# Fitting a helical minibinder to a Pseudomonadota kinase

The site on this Pseudomonadota kinase posed a mixed chemical problem. A loop tryptophan and a few other nonpolar side chains lay among charged groups, hydroxyls and an accessible strand backbone, so a binder had to cover the greasy parts without stranding polar groups away from water. The target sequence may represent just one domain of the kinase.

Target: MLIVFTGLPGTGKTTLASRLARELGAVYLRLDVIEQAIRESGIAADVGTSGYRVANGLALGNLRLGHRVVVDCVNPVAESRQAWAQVAADAGARLCDVRVICSDAAEHRRRVETRQGDIPGLVPPTWASVQRHAFDPWDSPPFTVDTAWLTVDAALEAIRTHLSLPA

Starting minibinder: RRARRRFLRAFRRAYRRLQRMRRRGEDPEEFIDAAADNLEAILRRFGLDDLLDEFRDYFRNGRTLESFEDFFRFLRRRFRR

A model of the two together, with the target as the first chain:
Amino acid sequence: MLIVFTGLPGTGKTTLASRLARELGAVYLRLDVIEQAIRESGIAADVGTSGYRVANGLALGNLRLGHRVVVDCVNPVAESRQAWAQVAADAGARLCDVRVICSDAAEHRRRVETRQGDIPGLVPPTWASVQRHAFDPWDSPPFTVDTAWLTVDAALEAIRTHLSLPA
Amino acid sequence: RRARRRFLRAFRRAYRRLQRMRRRGEDPEEFIDAAADNLEAILRRFGLDDLLDEFRDYFRNGRTLESFEDFFRFLRRRFRR
Repeated sequence: MLIVFTGLPGTGKTTLASRLARELGAVYLRLDVIEQAIRESGIAADVGTSGYRVANGLALGNLRLGHRVVVDCVNPVAESRQAWAQVAADAGARLCDVRVICSDAAEHRRRVETRQGDIPGLVPPTWASVQRHAFDPWDSPPFTVDTAWLTVDAALEAIRTHLSLPA
Repeated sequence: RRARRRFLRAFRRAYRRLQRMRRRGEDPEEFIDAAADNLEAILRRFGLDDLLDEFRDYFRNGRTLESFEDFFRFLRRRFRR
């Protein structure tokens, strides 16, 4: 099973994804960590698609070993979404997309502006940069949780049910 | 009992959010669809089968503001509020 978390910084996506991965004993792939390591290497001025390419390769290998994989990423464009679908297909694994939003703009801004980074060297995004994220429309939006009204525990319960996970 | 209380709290939070969106003139359609999916999933997870059946009945003919309001009134009658 490949579980792909999609969402903007400040939505609570990482909290949900990391807790679910821990509960499942799943391989946890966080794009921010991968991309920061690539930036710090100095190989290129711009990471481009390299972080997603690394994450795609790691996900495929771990799925083929029989592991569940949880991906924590922004996933803003059709190309990255299609790449995750291809990874799942190549592994013969089920693809499960989970979109995380915060529909309360004031609360979302507050979270972005007050969050302390947990990745050494990564500069936290500004509210302006979060708002400028270009998201391709979904033809059919995936299962979505909204942290404006769902607590972390309630959101995880909804996600577990949607994924058909045992209690 | 504990599971029912957790569901009722989640429903009230969704309903308050929906009412706030109404007062601000925001389009609730996407919120209603996502919230109904989440609330149904929570009811299934907690094994609240009677409430799940009622929830499905109230939302059978569409996921609308009216469906949420009608279900809110049902919950008040059922739980004396």

All structures and effects on binding here are a prediction model's presumably reasonable guesses, and none was measured.

The binder had 81 residues, so below, numbers up to 81 belong to the binder and numbers from 99 upward to the target. At the start, binder R13 and A14 on helix 1 joined F31, A35, N38 and L39 on helix 2 around target W149. Further along helix 2, residues from A41 to F46 met the target helix carrying E157, A158 and T161. Each variant was made from, and compared with, the best design so far, called the parent.

## 1. N38S and R56E

If N38S and R56E were made, the binder was predicted to bind better. Serine kept the asparagine's hydrogen bond to the target T144 backbone and its contact with W149, while giving up V145 and L150. A shorter polar side chain may have fitted more easily, but R56E, off the interface on helix 3, could also have contributed. Both mutations were carried forward.

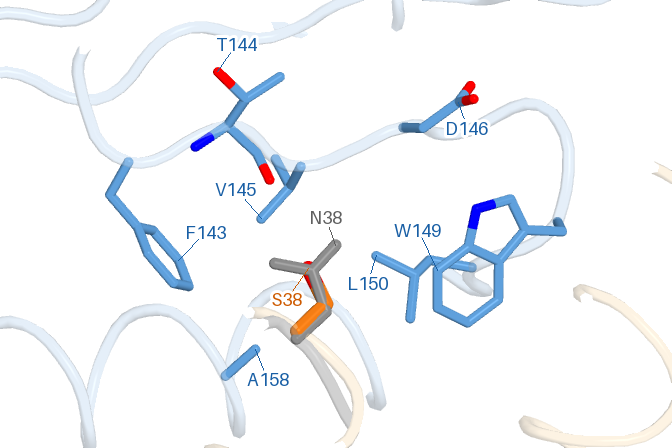
N38S near target T144, V145, W149 and L150, with the old side chain gray, the new one orange and target residues blue. The close-ups each come from a single predicted structure, whose polar contacts are dashed; only those that persist from model to model count as bonds in the text.

## 2. R13T and E30W

Variant R13T/E30W behaved in the model as a severely compromised binder and was dropped. In the parent, R13 lay against target W149 and hydrogen-bonded to its backbone, while E30 paired with target R99. The variant could not be placed reliably. Threonine probably lacked arginine's reach, and tryptophan replaced a charge with bulk, so either could have been responsible.

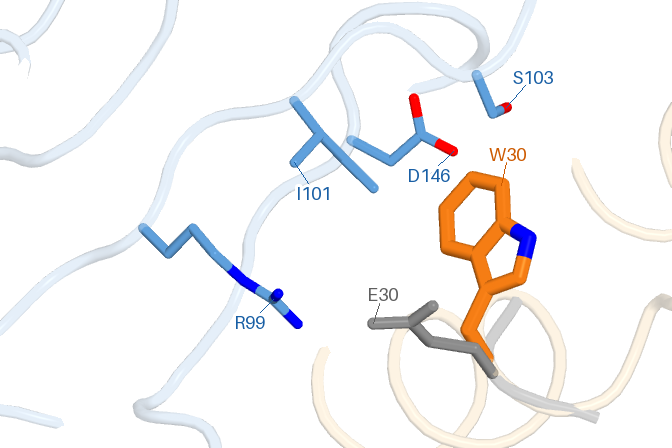
E30W laid onto the earlier design's pose, near target R99, I101, S103 and D146.

## 3. D37E and R44K

With D37E and R44K applied, predicted binding was maintained. Both helix 2 mutations conserved charge, and both positions kept their target partners, F143 and T161 respectively. Binder R17 and R20 gained salt bridges to target D104 without evident benefit, and the parent stayed.

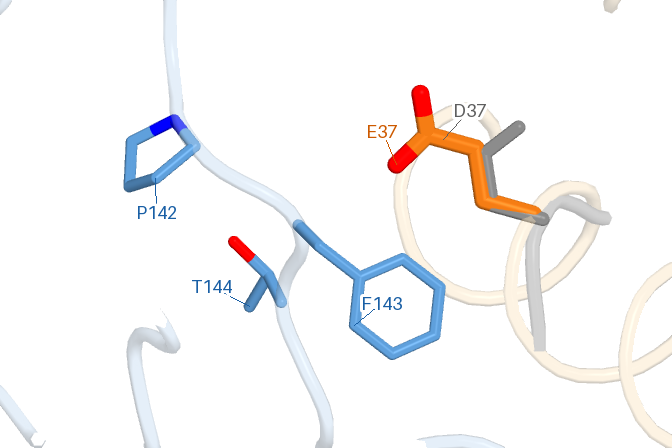
D37E beside target P142, F143 and T144.

## 4. R6D

If R6D was made, the binder was expected to bind about equally well. Reversing this helix 1 charge removed a salt bridge to target E157 and left the position without a lasting partner. That ion pair was apparently worth little, as is common where water competes for the charges. The mutation was not kept.

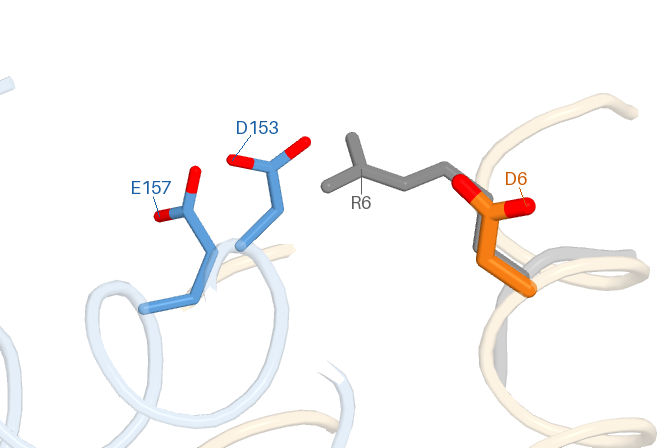
R6D with target D153 and E157.

## 5. R13M and F31Y

Variant R13M/F31Y was modelled as a much poorer binder and was discarded. Both original side chains touched target W149, and no dependable arrangement emerged without them. Methionine could not donate arginine's hydrogen bond, and a second failure involving R13 cast suspicion there, although the added tyrosine hydroxyl could not be cleared of blame.

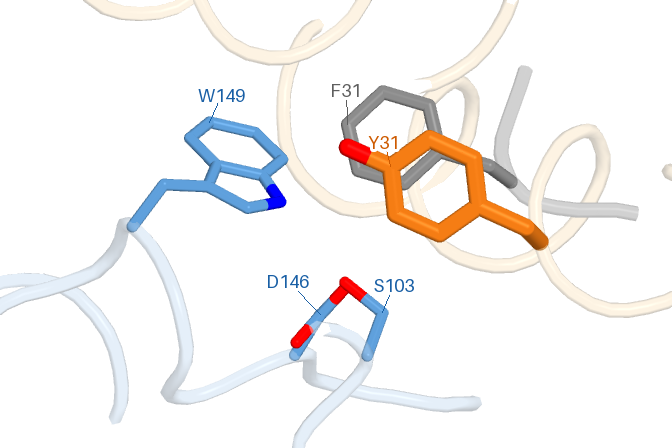
F31Y near target S103, D146 and W149.

## 6. R6Y and F46Y

With R6Y and F46Y applied, predicted binding was sharply reduced, so the parent stood. Both positions had contacted target E157, but the variant's placement was too uncertain to interpret. Since R6D had shed the salt bridge harmlessly, the likelier trouble was a ring at position 6, a hydroxyl at 46, or their combination.

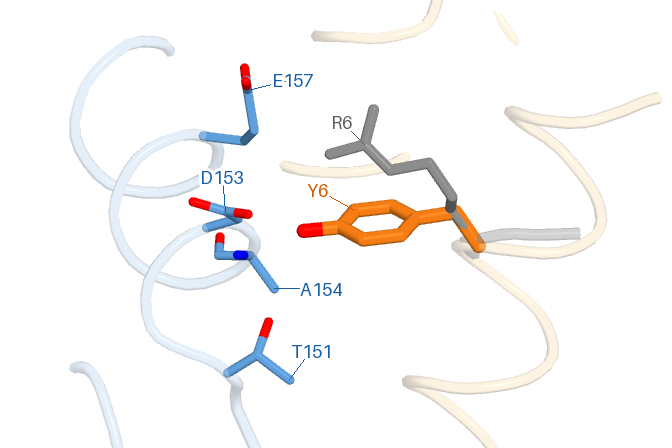
R6Y near target T151, D153, A154 and E157.

## 7. A10L and D37N

If A10L and D37N were made, the binder was predicted to bind far better. On helix 1, A10 had only grazed target W149, whereas leucine reached target A154, plausibly filling a nonpolar gap. Position 37 stayed against target F143 but lost its charge, which may have made it cheaper to shield from water. Their contributions were not separated, and both entered the parent.

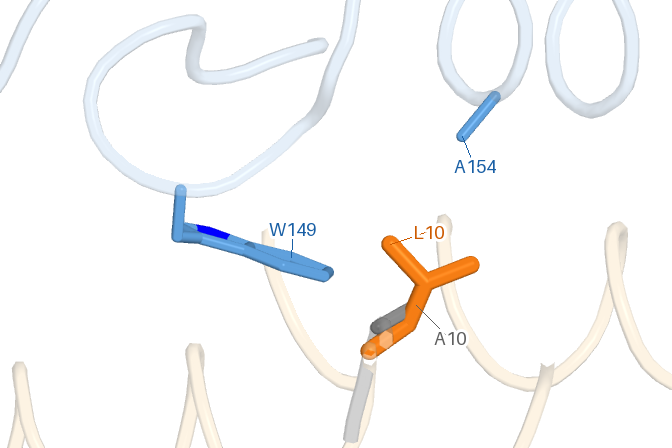
A10L with target W149 and A154.

## 8. A35L and R45H

Variant A35L/R45H came out of the prediction as a badly compromised binder and was rejected. Histidine still touched target E157 but lost arginine's salt bridge to it and the contact with A167, while binder I42 left target A158. Leucine 35 remained against W149. Crowding at the tryptophan, loss of a long cation, or both could explain the drop.

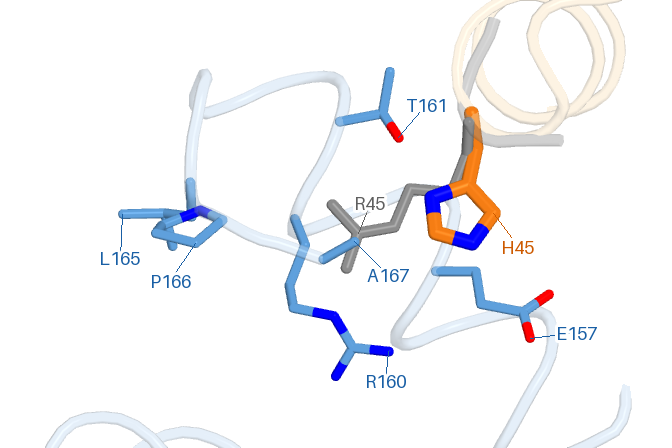
R45H among target E157, R160, T161 and A167.

## 9. P28V

With P28V applied, computed binding was enhanced, and the mutation was kept. Neither residue made a persistent contact with the target, so the interface offered no explanation. Replacing proline restores a backbone NH and relaxes a geometric constraint, which might have suited this part of helix 2.

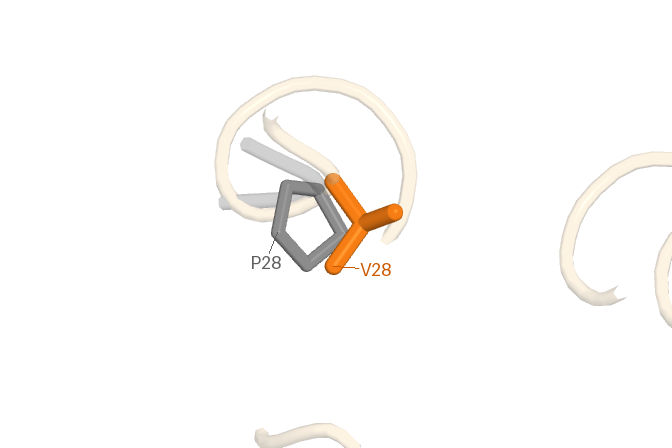
P28V, with no target residue close enough to be drawn.

## 10. S38W

If S38W was made, the binder was expected to bind far worse. Serine had sat against target W149 while hydrogen-bonding to the T144 backbone, and with tryptophan there the model found no convincing complex. The space between target strand and loop was probably too tight for an indole ring. Serine stayed.

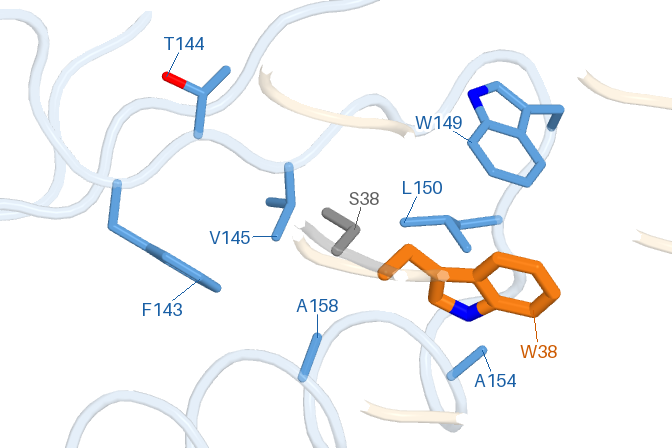
S38W among target F143, T144, V145, W149 and L150.

## 11. F31T and R44Y

Variant F31T/R44Y behaved in the model as a binder equivalent to the parent and was not adopted. Threonine gave up the phenyl ring's contact with target W149 and merely brushed S103 and D146, while tyrosine took over arginine's place against T161. Binder M21 gained target S103, and A41 lost F143. Neither original side chain seemed essential.

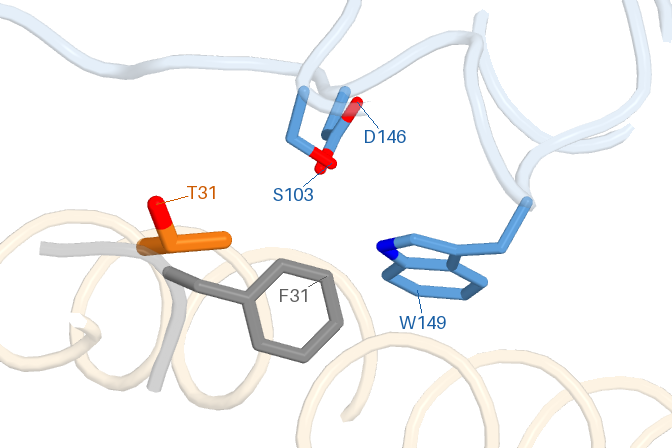
F31T near target S103, D146 and W149.

## 12. A3R and R17H

With A3R and R17H applied, predicted binding was enhanced, and both helix 1 mutations were carried forward. Histidine lost arginine's salt bridge to target D104 and its bond to the S103 backbone, but still hydrogen-bonded to S103, touched D104, and newly met A148 and W149. Binder F31 shifted from W149 to I101 and S103, and M21 also reached S103. A compact polar ring may have nested better between these loops, though an indirect effect of R3, which had no stable target partner, remained possible.

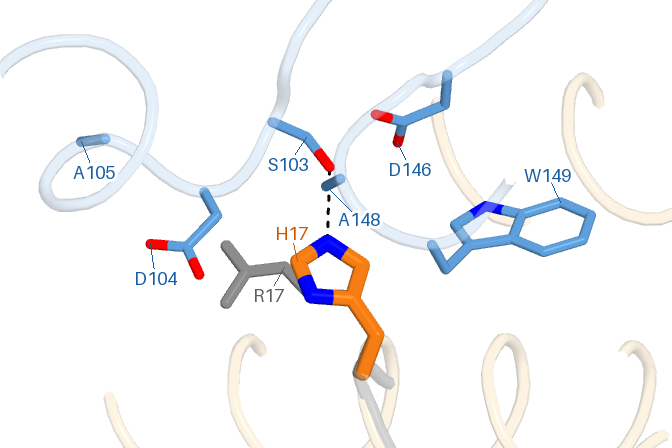
R17H among target S103, D104, A148 and W149.

## 13. A14M and F46R

If A14M and F46R were made, the binder was predicted to bind about as well as before. Methionine stayed on target W149, R46 formed a salt bridge with E157, and binder L10 and I42 picked up nonpolar contacts, while E30 lost its pairing with R99. The extra contacts brought no clear advantage, and the parent was retained.

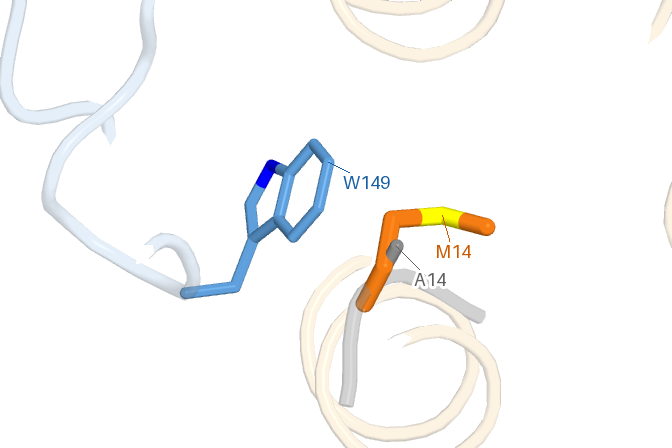
A14M beside target W149.

## 14. S38G

Variant S38G was modelled as a compromised binder and was set aside. Without the serine side chain, the hydrogen bond to target T144 and the contact with W149 disappeared. Binder A41 also lost its backbone hydrogen bond to T161, I42 left A158, and E30 parted from R99. The hydroxyl may have held helix 2 in register, and glycine may also have loosened the helix itself.

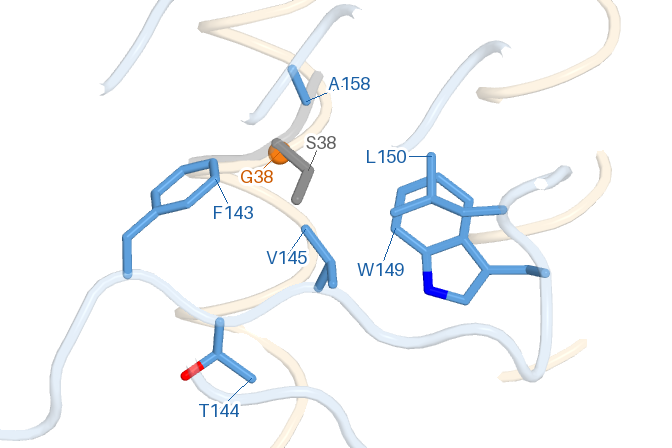
S38G near target F143, T144, W149 and A158.

## 15. F31Q and D33I

With F31Q and D33I applied, computed binding was maintained. Glutamine only skimmed target I101 and S103, where phenylalanine had rested, and position 33 stayed off the interface. Binder N37 also lost target F143. The ring at 31 again looked dispensable, and the parent was unchanged.

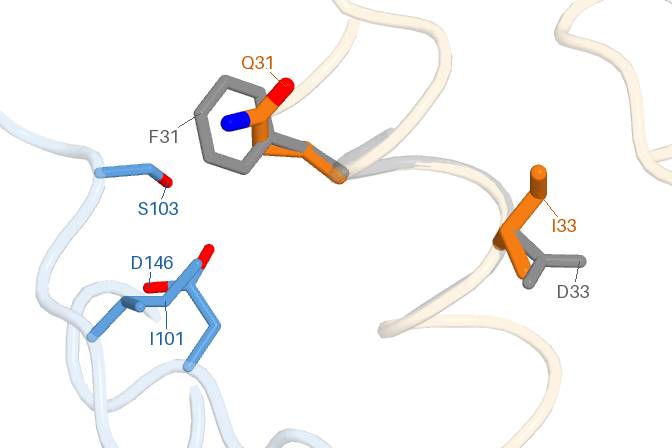
F31Q and D33I with target I101, S103 and D146.

## 16. E30D and F31Q

If E30D and F31Q were made, the binder was expected to bind about equally well. The shorter aspartate no longer paired with target R99, and glutamine kept contact with S103 but not I101. This end of helix 2 apparently contributed little through those contacts. Neither mutation was kept.

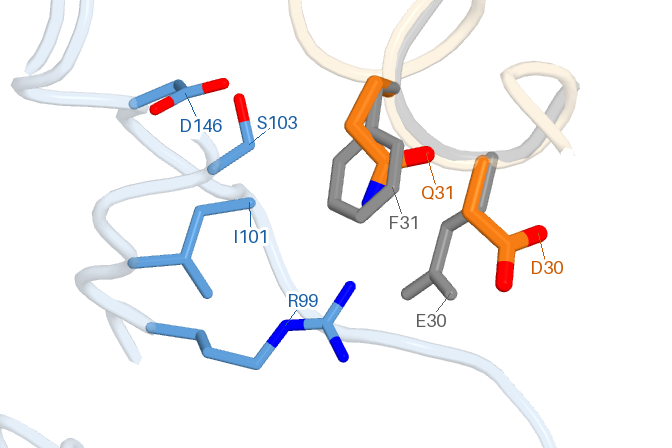
F31Q and E30D near target R99, I101, S103 and D146.

## 17. A14F and S38T

Variant A14F/S38T behaved in the prediction as a weaker binder and was dropped. Threonine preserved the bond to the target T144 backbone and added L150, and both new residues touched W149. However, binder R13 no longer lay against W149, M21 left S103, and E30 lost R99. Added bulk around the tryptophan may have displaced its neighbours, whether from the rigid phenyl ring or the branched threonine.

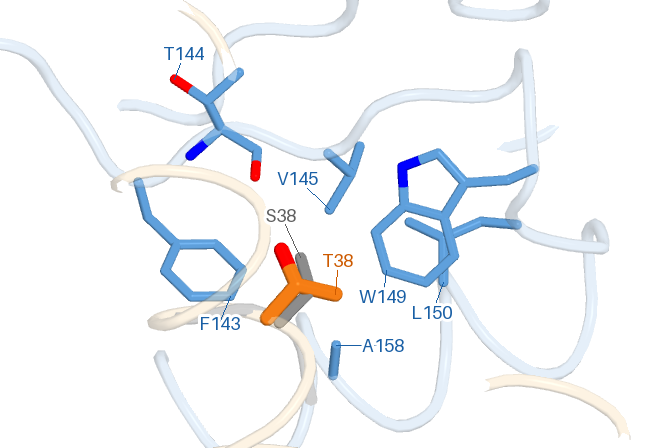
S38T among target T144, V145, W149 and L150.

## What the target wants from a binder

The best design was variant 12, carrying A3R, A10L, R17H, P28V, D37N, N38S and R56E. It was predicted to bind far better than the start, with a confidently modelled interface.

Final sequence: RRRRRRFLRLFRRAYRHLQRMRRRGEDVEEFIDAAANSLEAILRRFGLDDLLDEFEDYFRNGRTLESFEDFFRFLRRRFRR

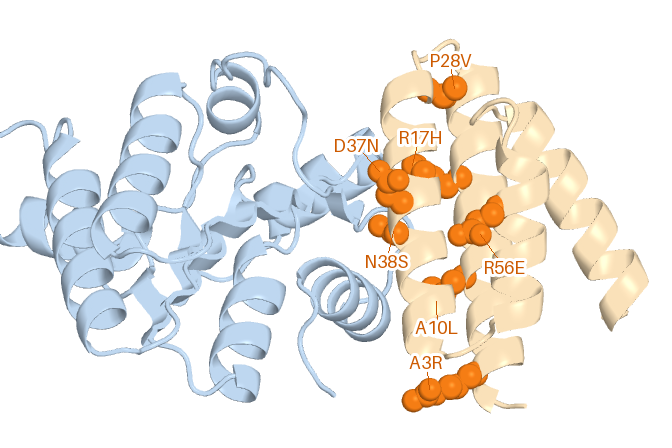
The final complex, with the target pale blue, the binder pale orange and side chains that differ from the start as orange spheres.

The predictions favored a close fit around target W149, supplied by binder R13, A14, H17, A35, S38 and L39. The clearest preference was at position 38, for a small side chain able to hydrogen-bond to the target T144 backbone: glycine was worse than serine, and tryptophan far worse. They also favored leucine at 10 against target A154, a neutral amide at 37 against F143, and histidine at 17 between S103 and W149, although each arrived with a second mutation. Away from the interface, valine was preferred to proline at 28.

The predictions argued for keeping the long arginines at 13 and 45 and alanine at 35, and against phenylalanine at 14 or tyrosines at 6 and 46, all on evidence from paired mutations. Positions 31 and 44 accepted several chemistries, and the salt bridges from 6 and 30 could be lost at little predicted cost. Overall, the model favored careful fit around the tryptophan and the neighbouring strand over extra ion pairs at the rim.